# Side-chain changes in a minibinder against a bacterial CBS domain-containing protein

The target is a CBS domain-containing protein from Bacteria.

Target sequence: MSDNFSALTSHRLKTGSGFARPTQVLPQNVTLNDPAINVMTDLRSVSVVNVRAGTSMEKANAKMIRYGVRTLLVLDDTDRVAGFLTASDVLGEKPVRFLQQVGGTHADILVGDVMTVQSELDVLRLEDVMRARVGDVLATLKAAGRQHAMVVEEGADGSQTVRGLFSATQIARQLGVRINTAEVVRIFAEIEAAVGAH

Starting binder sequence: MNELEALHLRNLAQLLYMNIAESVEDFTIADLEEFIRRTKKLQRKVKKFKKKASGKVADYFQMTIDFFQESIDLLETELRRQRAQ

Computed backbone of the complex, before any changes:
């Protein structure tokens, strides 16, 4: 067989060279009429922080703090989506209610005990998102009463892969909407009431 | 304050911190000043609670105090940044 290829000239790597990392570049500013994908976190470009359902809730909490995130994707042993965990799941009333009903200690609570299980997740299809606008996503989140929505891509065989994530807070920042402090004020009032009762 | 109540207080303090951390750059100076004042007041009260507590309850109060301190640090850093502009 004839060998018709020629080797490229090679060179030595300079000392101190860095490397490229996959990142997603999202527009700093959008309008309600802009394409919805401009406000989607694309999981092919950015790794989402994840955890296992069998992980302790306290370890998941520590992971949220360490990585500076308010959400974790929950995976099963085969790296498929088992659920979704938010800071509110961990820090709200669910853990207290769980212990009151089941007993045990706070350390005994697992991610799986407080997460939104996969069967209860409502998702958006990527093909619908590709035709949607930013305003449509906000309307969806408002109608569902949710701060986050997941986006799935369907394969030719009908399988689903989680492809993206919307966050109401991130979208508000990209819209240039001043962040509403109502949630912070609500949490203050709750703490002040708890402290003042004693 | 019983153990579950102290735990819930710790969780609320963490939730406060996380909400502040997410949005602090968007707060006004008036918000920053108000939230600093309220957090410091709560921290002082919880410090008094801790002096009279033991065991897990005291541990939860200490974690609460630490989360309040993290919130104060974020708020004060941003307040200084905005006043310098």
């Amino acid at each position: 067989m004839s060998d018709n290829f020629s080797a490229l000239t090679s060179h030595r790597l300079k000392t101190g060279s860095g490397f490229a990392r996959p990142t997603q570049v999202l527009p700093q500013n959008v309008t309600l009429n802009d394409p919805a994908i401009n406000v989607m976190t694309d999981l092919r470009s950015v790794s989402v922080v994840n955890v296992r359902a069998g992980t302790s809730m306290e370890k998941a909490n520590a992971k949220m703090i360490r990585y500076g995130v308010r959400t974790l994707l929950v995976l099963d042993d085969t790296d498929r989506v088992a659920g979704f965990l938010t800071a509110s799941d961990v820090l709200g009333e669910k853990p207290v209610r769980f212990l009151q009903q089941v007993g045990g200690t706070h350390a005994d609570i697992l991610v799986g005990d407080v997460m939104t299980v996969q069967s209860e997740l409502d998702v958006l299809r990527l093909e619908d998102v590709m035709r949607a606008r930013v305003g449509d996503v906000l309307a969806t989140l408002k109608a569902a009463g949710r701060q986050h929505a997941m986006v799935v891509e369907e394969g030719a065989d009908g399988s689903q892969t989680v492809r993206g994530l919307f966050s109401a807070t991130q979208i508000a920042r990209q819209l240039g909407v001043r962040i509403n402090t109502a949630e912070v004020v609500r949490i203050f009032a709750e703490i002040e009431a708890a402290v003042g009762a004693h | 304050m019983n153990e579950l109540e102290a735990l819930h207080l710790r969780n609320l303090a963490q939730l406060l911190y996380m909400n502040i951390a997410e949005s602090v750059e968007d707060f006004t100076i008036a918000d920053l000043e108000e939230f600093i004042r309220r957090t410091k007041k709560l921290q002082r009260k919880v410090k008094k609670f801790k002096k009279k507590a033991s065991g897990k309850v005291a541990d939860y109060f200490q974690m609460t105090i630490d989360f309040f301190q993290e919130s104060i640090d974020l708020l004060e850093t941003e307040l200084r940044r905005q006043r310098a502009q």

All structures and binding outcomes described here are computed predictions, and none has been measured.

## The edges of the interface

Round 1. Within the binder, S23N and F49M leave predicted affinity about the same. Position 23, in helix 1, rests against target I179 as either serine or asparagine. In helix 2, F49 lies against target V195 and H198, whereas methionine keeps only H198. The aromatic ring appears dispensable here, but the starting design remains the incumbent, the best design so far.

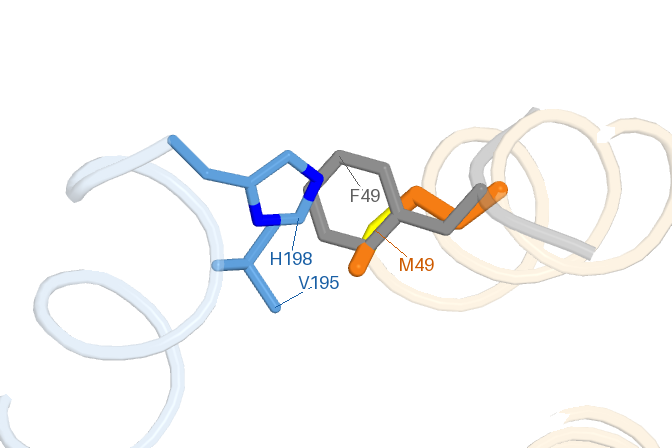
Binder mutation F49M beside target V195 and H198, with the old side chain in gray, the new one in orange and target residues in blue. Here and below, any dashes link polar atoms that lie close in one sampled model; the text counts only contacts that most of the models share.

Round 2. In the R10T/F27H/T28D variant, predicted recognition of the target roughly equals that of the incumbent. R10T gives up a salt bridge to target E58. In the binder's loop, H27 adds a hydrogen bond to target T181, and D28 turns a simple contact with target R178 into a salt bridge. These polar gains may offset the loss. None of the mutations is kept.

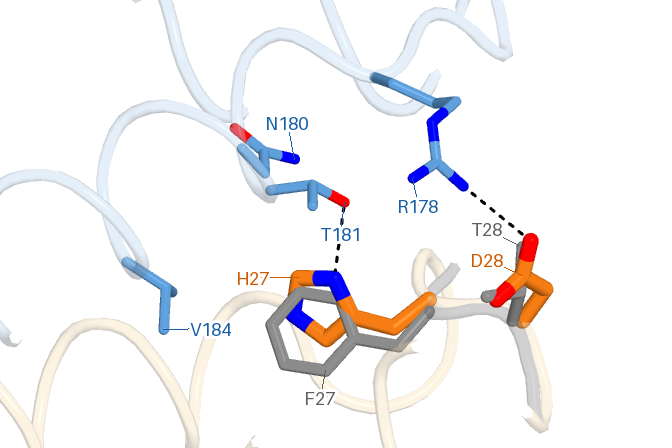
Binder mutations F27H and T28D near target R178, N180, T181 and V184.

## The helical faces around target I187 and F188

Round 3. Set against the incumbent, the N11Y/L12I/L16D variant is predicted to bind far more weakly. In the incumbent, N11 meets target L91, L12 meets target E190 and I191, and L16 covers target I187, F188 and I191. The variant cannot be placed reliably, so its contacts are unknown. Burying aspartate against three hydrophobic side chains is a plausible cause, although the other mutations may contribute. All three are dropped.

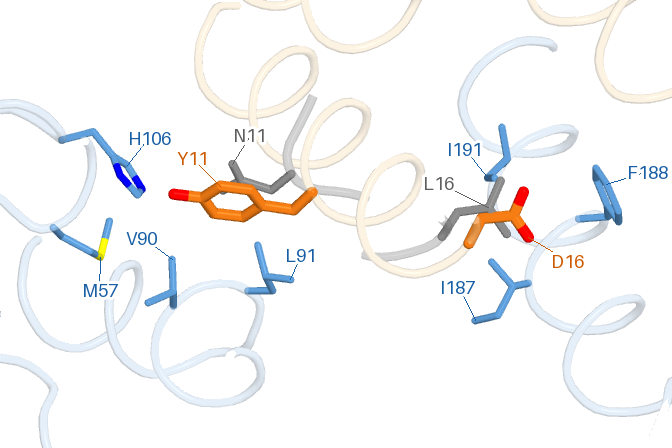
Binder mutations L16D and N11Y with target L91, H106, I187, F188 and I191.

Round 4. As a result of T28I, F35R and F68Y, predicted affinity decreases. Binder F35 originally lies across target T181, V184, V185 and F188, and F68, in helix 3, touches target I191. The variant docks differently: R35 hydrogen-bonds to the backbone of target V69, close to the like charge of R70, while Y68 bonds to the backbone of target L91. I28 has no stable partner. Making nonpolar contacts more polar may undermine the original arrangement, and the incumbent stands.

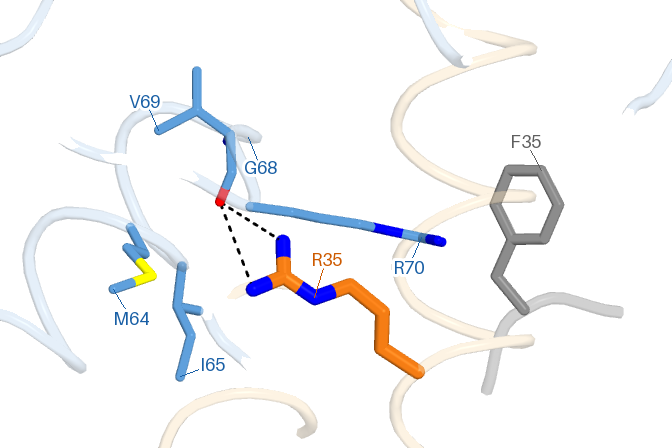
Binder mutation F35R near target I65, V69 and R70, with the old binder superimposed on the new pose.

Round 5. Within the binder, the E5K/A6V/N19T change increases predicted affinity. N19 touches only target I187, whereas T19 also reaches target E183 and V184 and hydrogen-bonds to R70. Threonine offers both a hydroxyl and a methyl group, which seems to suit this partly polar surface. K5 loses the hydrogen bond from E5 to target H198, and position 6 has no lasting contact before or after. T19 is the likeliest contributor, though it is not tested alone, and all three mutations are carried forward.

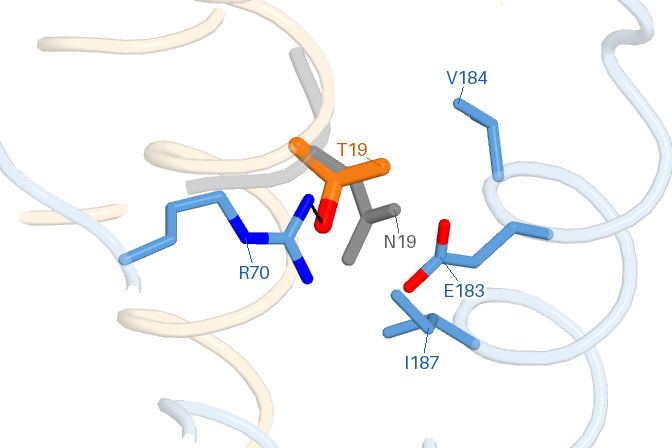
Binder mutation N19T among target R70, E183, V184 and I187.

Round 6. In the L16R/I20E/D26Q variant, modelled recognition is far poorer than in the incumbent. No dependable complex emerges, leaving only the old contacts to interpret: L16 with target I187, F188 and I191, I20 with target V184, and D26 with target I179. Two hydrophobic contacts are handed to charged residues, which are costly to strip of water. As in round 3, this patch seems to reject charge, and the variant is discarded.

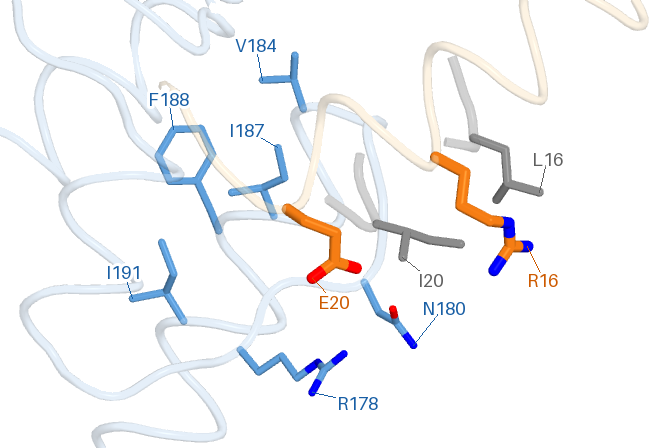
Binder mutations L16R and I20E with target V184, I187, F188 and I191.

Round 7. The F27I/F35Y variant and the incumbent are predicted to bind about equally. I27 loses the loop's contact with target T181. Y35 still rests on target V184 and F188 but lets go of T181 and V185. These contacts therefore seem to contribute little, and the incumbent is retained.

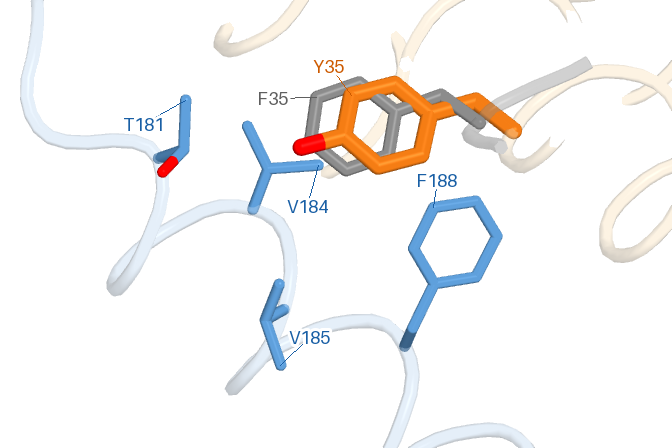
Binder mutation F35Y against target T181, V184, V185 and F188.

Round 8. With L15W and the reversion T19N, computed affinity falls. W15 keeps leucine's contacts with target A87, L91 and I187 and adds R70. N19 gives up the hydrogen bond to target R70 and the contacts with E183 and V184, and elsewhere binder D31 loses a salt bridge to target R178. The result fits a useful role for T19, although tryptophan's bulk could also be responsible. Neither mutation is kept.

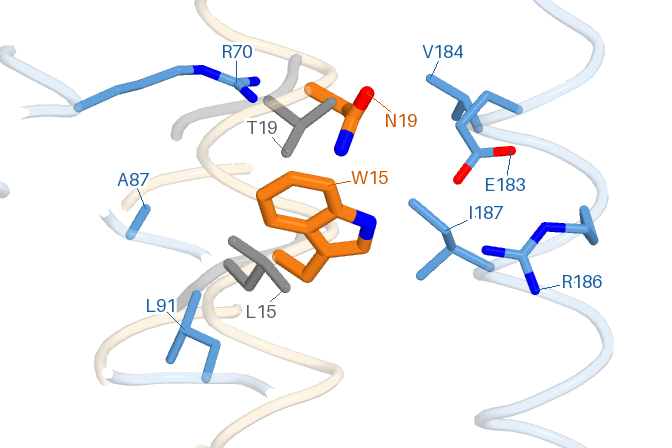
Binder mutations L15W and T19N near target R70, A87, L91, E183, V184 and I187.

Round 9. Within the binder, F35V and T39Y make little difference to predicted affinity. The small V35 only grazes target F188, while Y39 settles against that ring, which T39 scarcely reaches. An aromatic side chain one turn along helix 2 may substitute for the one removed. The incumbent is unchanged.

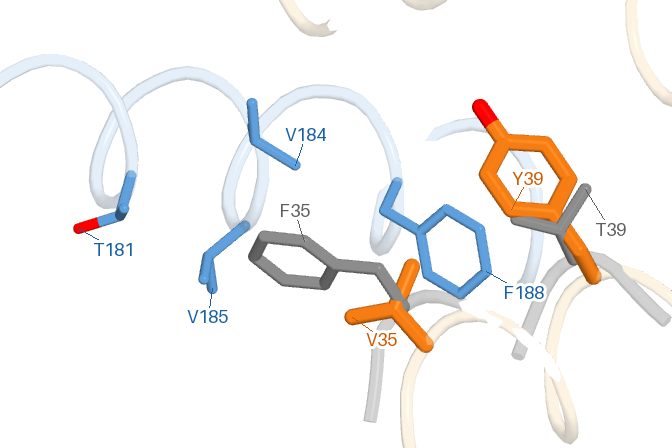
Binder mutations F35V and T39Y beside target T181, V184, V185 and F188.

## Polar and nonpolar contacts along helix 1

Round 10. In the H8R/R38K variant, expected recognition is about equal to the incumbent's. H8 lies against target G92 and V96, whereas R8 forms salt bridges with target E93 and E190. K38 stays on target F188 but loses the bridge that R38 makes to target E192. The electrostatic gain and loss may cancel, and the pair is not adopted.

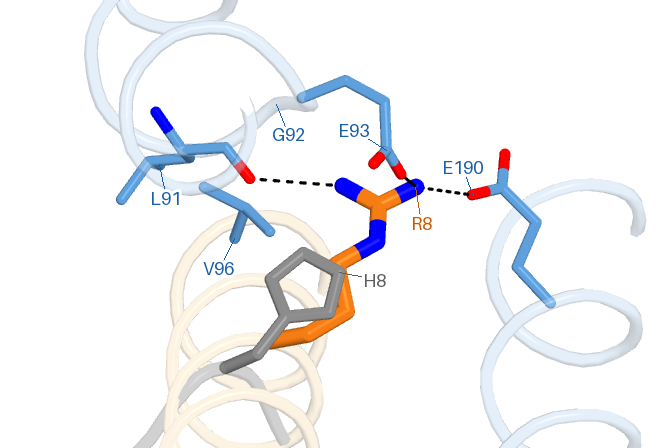
Binder mutation H8R near target G92, E93, V96 and E190.

Round 11. Compared with the incumbent, the L7S/L16Y/S23I variant is predicted to bind more weakly. S7 retains little of leucine's contact with target H106. Y16 keeps target I187, F188 and I191 and adds V184, while I23 fits against target I179, T181 and V184, where serine made only glancing contacts. The added packing does not account for the decline. The shortened side chain at 7 or a poorly accommodated tyrosine might, and the variant is set aside.

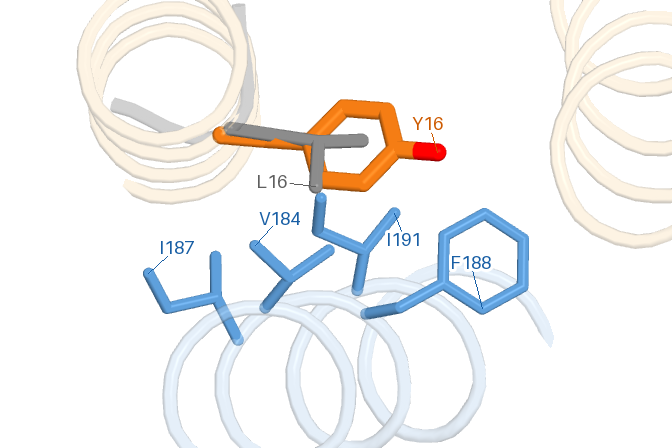
Binder mutation L16Y against target V184, I187, F188 and I191.

Round 12. As a result of H8R and L15M, predicted affinity increases. R8 exchanges histidine's contacts with target G92 and V96 for a salt bridge to target E93. M15 touches target A87, L91 and I187 just as leucine does, though its flexible chain may fit them better, and binder F67 gains a contact with target I65. Unlike round 10, this variant has M15 and retains R38, so either could explain the different outcome. Both mutations enter the incumbent.

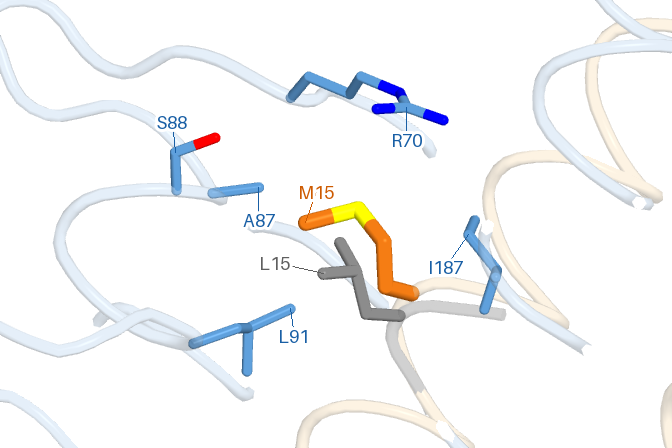
Binder mutation L15M among target R70, A87, S88, L91 and I187.

Round 13. Within the binder, the L7S/L16Y/K56Y change sharply decreases predicted affinity. S7 no longer holds target H106, Y16 again adds target V184, and Y56 loses lysine's faint contact with target T105. The bridge from binder R8 to target E93 also disappears. L7S and L16Y now share two unfavorable outcomes, which casts suspicion on the pair without separating them. The incumbent stays.

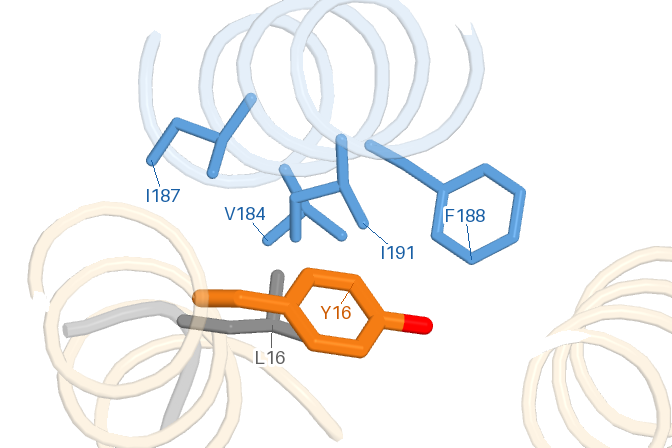
Binder mutation L16Y beside target V184, I187, F188 and I191.

Round 14. In the N11D/E22I variant, predicted recognition is much poorer than in the incumbent. D11 loses asparagine's contact with target L91. I22 keeps a backbone hydrogen bond to target R173 and touches T169 and I179, but cannot replace glutamate's salt bridge to target R70. The binder shifts, losing links to target H106, E93 and N61. N11, E22 or both may hold helix 1 in register, and both are retained.

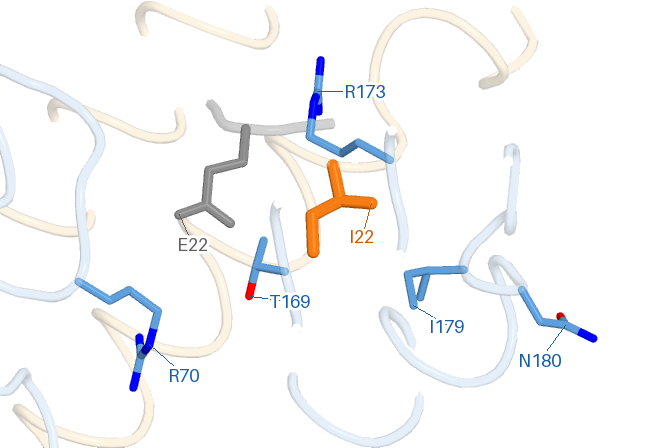
Binder mutation E22I near target R70, T169, R173 and I179.

Round 15. Relative to the incumbent, the A13V/M18V/K45Y variant is expected to bind far more weakly. V13 makes fuller contact with target I191 than alanine does, while binder F68 loses that residue. V18 remains against target R70, and Y45 meets target A197 instead of V195. These modest changes do not explain so large a decline, although two β-branched valines could destabilize helix 1. The mutations are rejected.

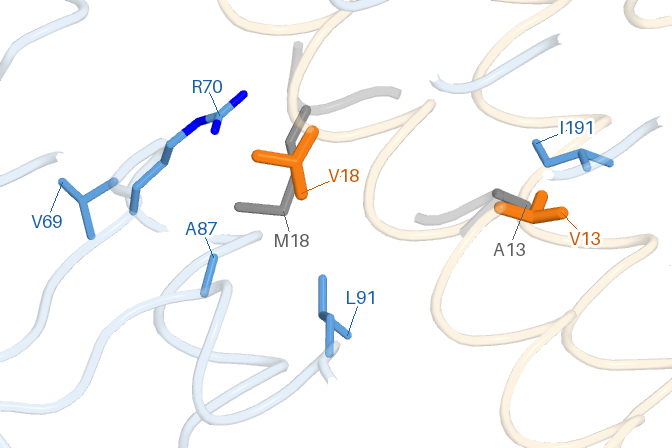
Binder mutations M18V and A13V with target V69, R70, A87, L91 and I191.

Round 16. As a result of L4V, L7I and L16M, modelled affinity rises. Position 4 stays marginal, brushing target V96 instead of L99. I7 preserves the contact with target H106, and M16 covers target I187, F188 and I191 as leucine does. The largely unchanged partners leave the gain unexplained, though methionine may adapt more closely to this patch while remaining nonpolar. All three mutations are carried forward.

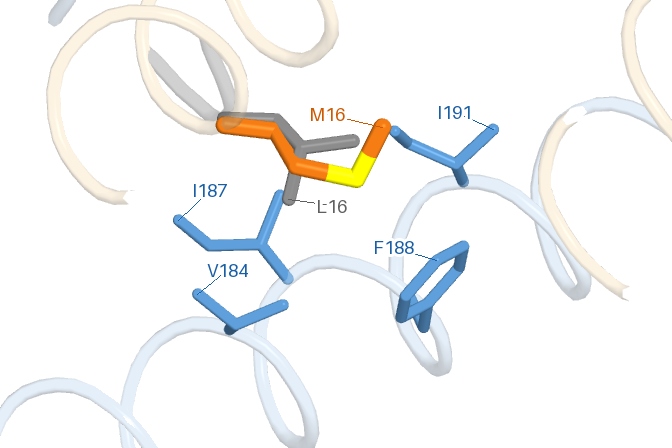
Binder mutation L16M against target V184, I187, F188 and I191.

## The interface as a whole

The best design comes from round 16 and carries L4V, E5K, A6V, L7I, H8R, L15M, L16M and N19T. It is predicted to bind far better than the starting design, and its interface is modelled with confidence.

Final binder sequence: MNEVKVIRLRNLAQMMYMTIAESVEDFTIADLEEFIRRTKKLQRKVKKFKKKASGKVADYFQMTIDFFQESIDLLETELRRQRAQ

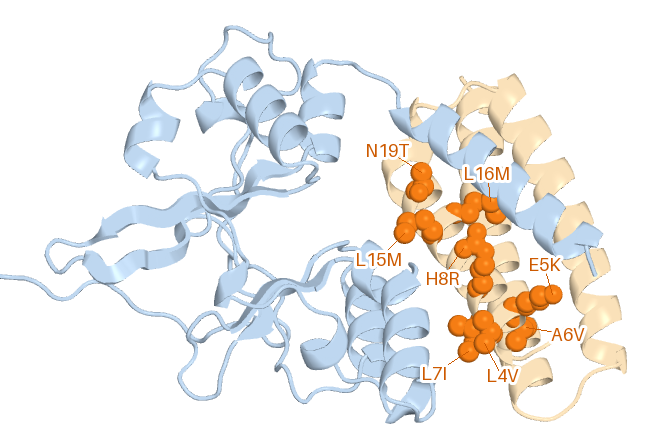
The final complex, with the target in pale blue, the binder in pale orange and side chains that differ from the start as orange spheres.

The predictions favor a hydrophobic center in which binder L12, M15 and M16 cover target L91, I187, F188 and I191, supported by binder F35, L42 and F68. Methionine at 15 and 16 accompanies gains, as does isoleucine at 7 against target H106. Around this center they favor matched polar groups: binder T19 and E22 at target R70, Q14 at target N61, N11 at the backbone of target L91, R8 at target E93 or E190, and R38 at target E192. Binder positions 23, 27 and 49 appear more permissive.

Because every round combines mutations, these individual preferences remain inferences. The predictions argue against charge at binder positions 16, 20 and 35, large aromatic rings at 15 and 16, serine at 7, valines at 13 and 18, and the joint replacement of N11 and E22. They favor flexible aliphatic side chains on the target's hydrophobic patch, with complementary charges kept at its rim.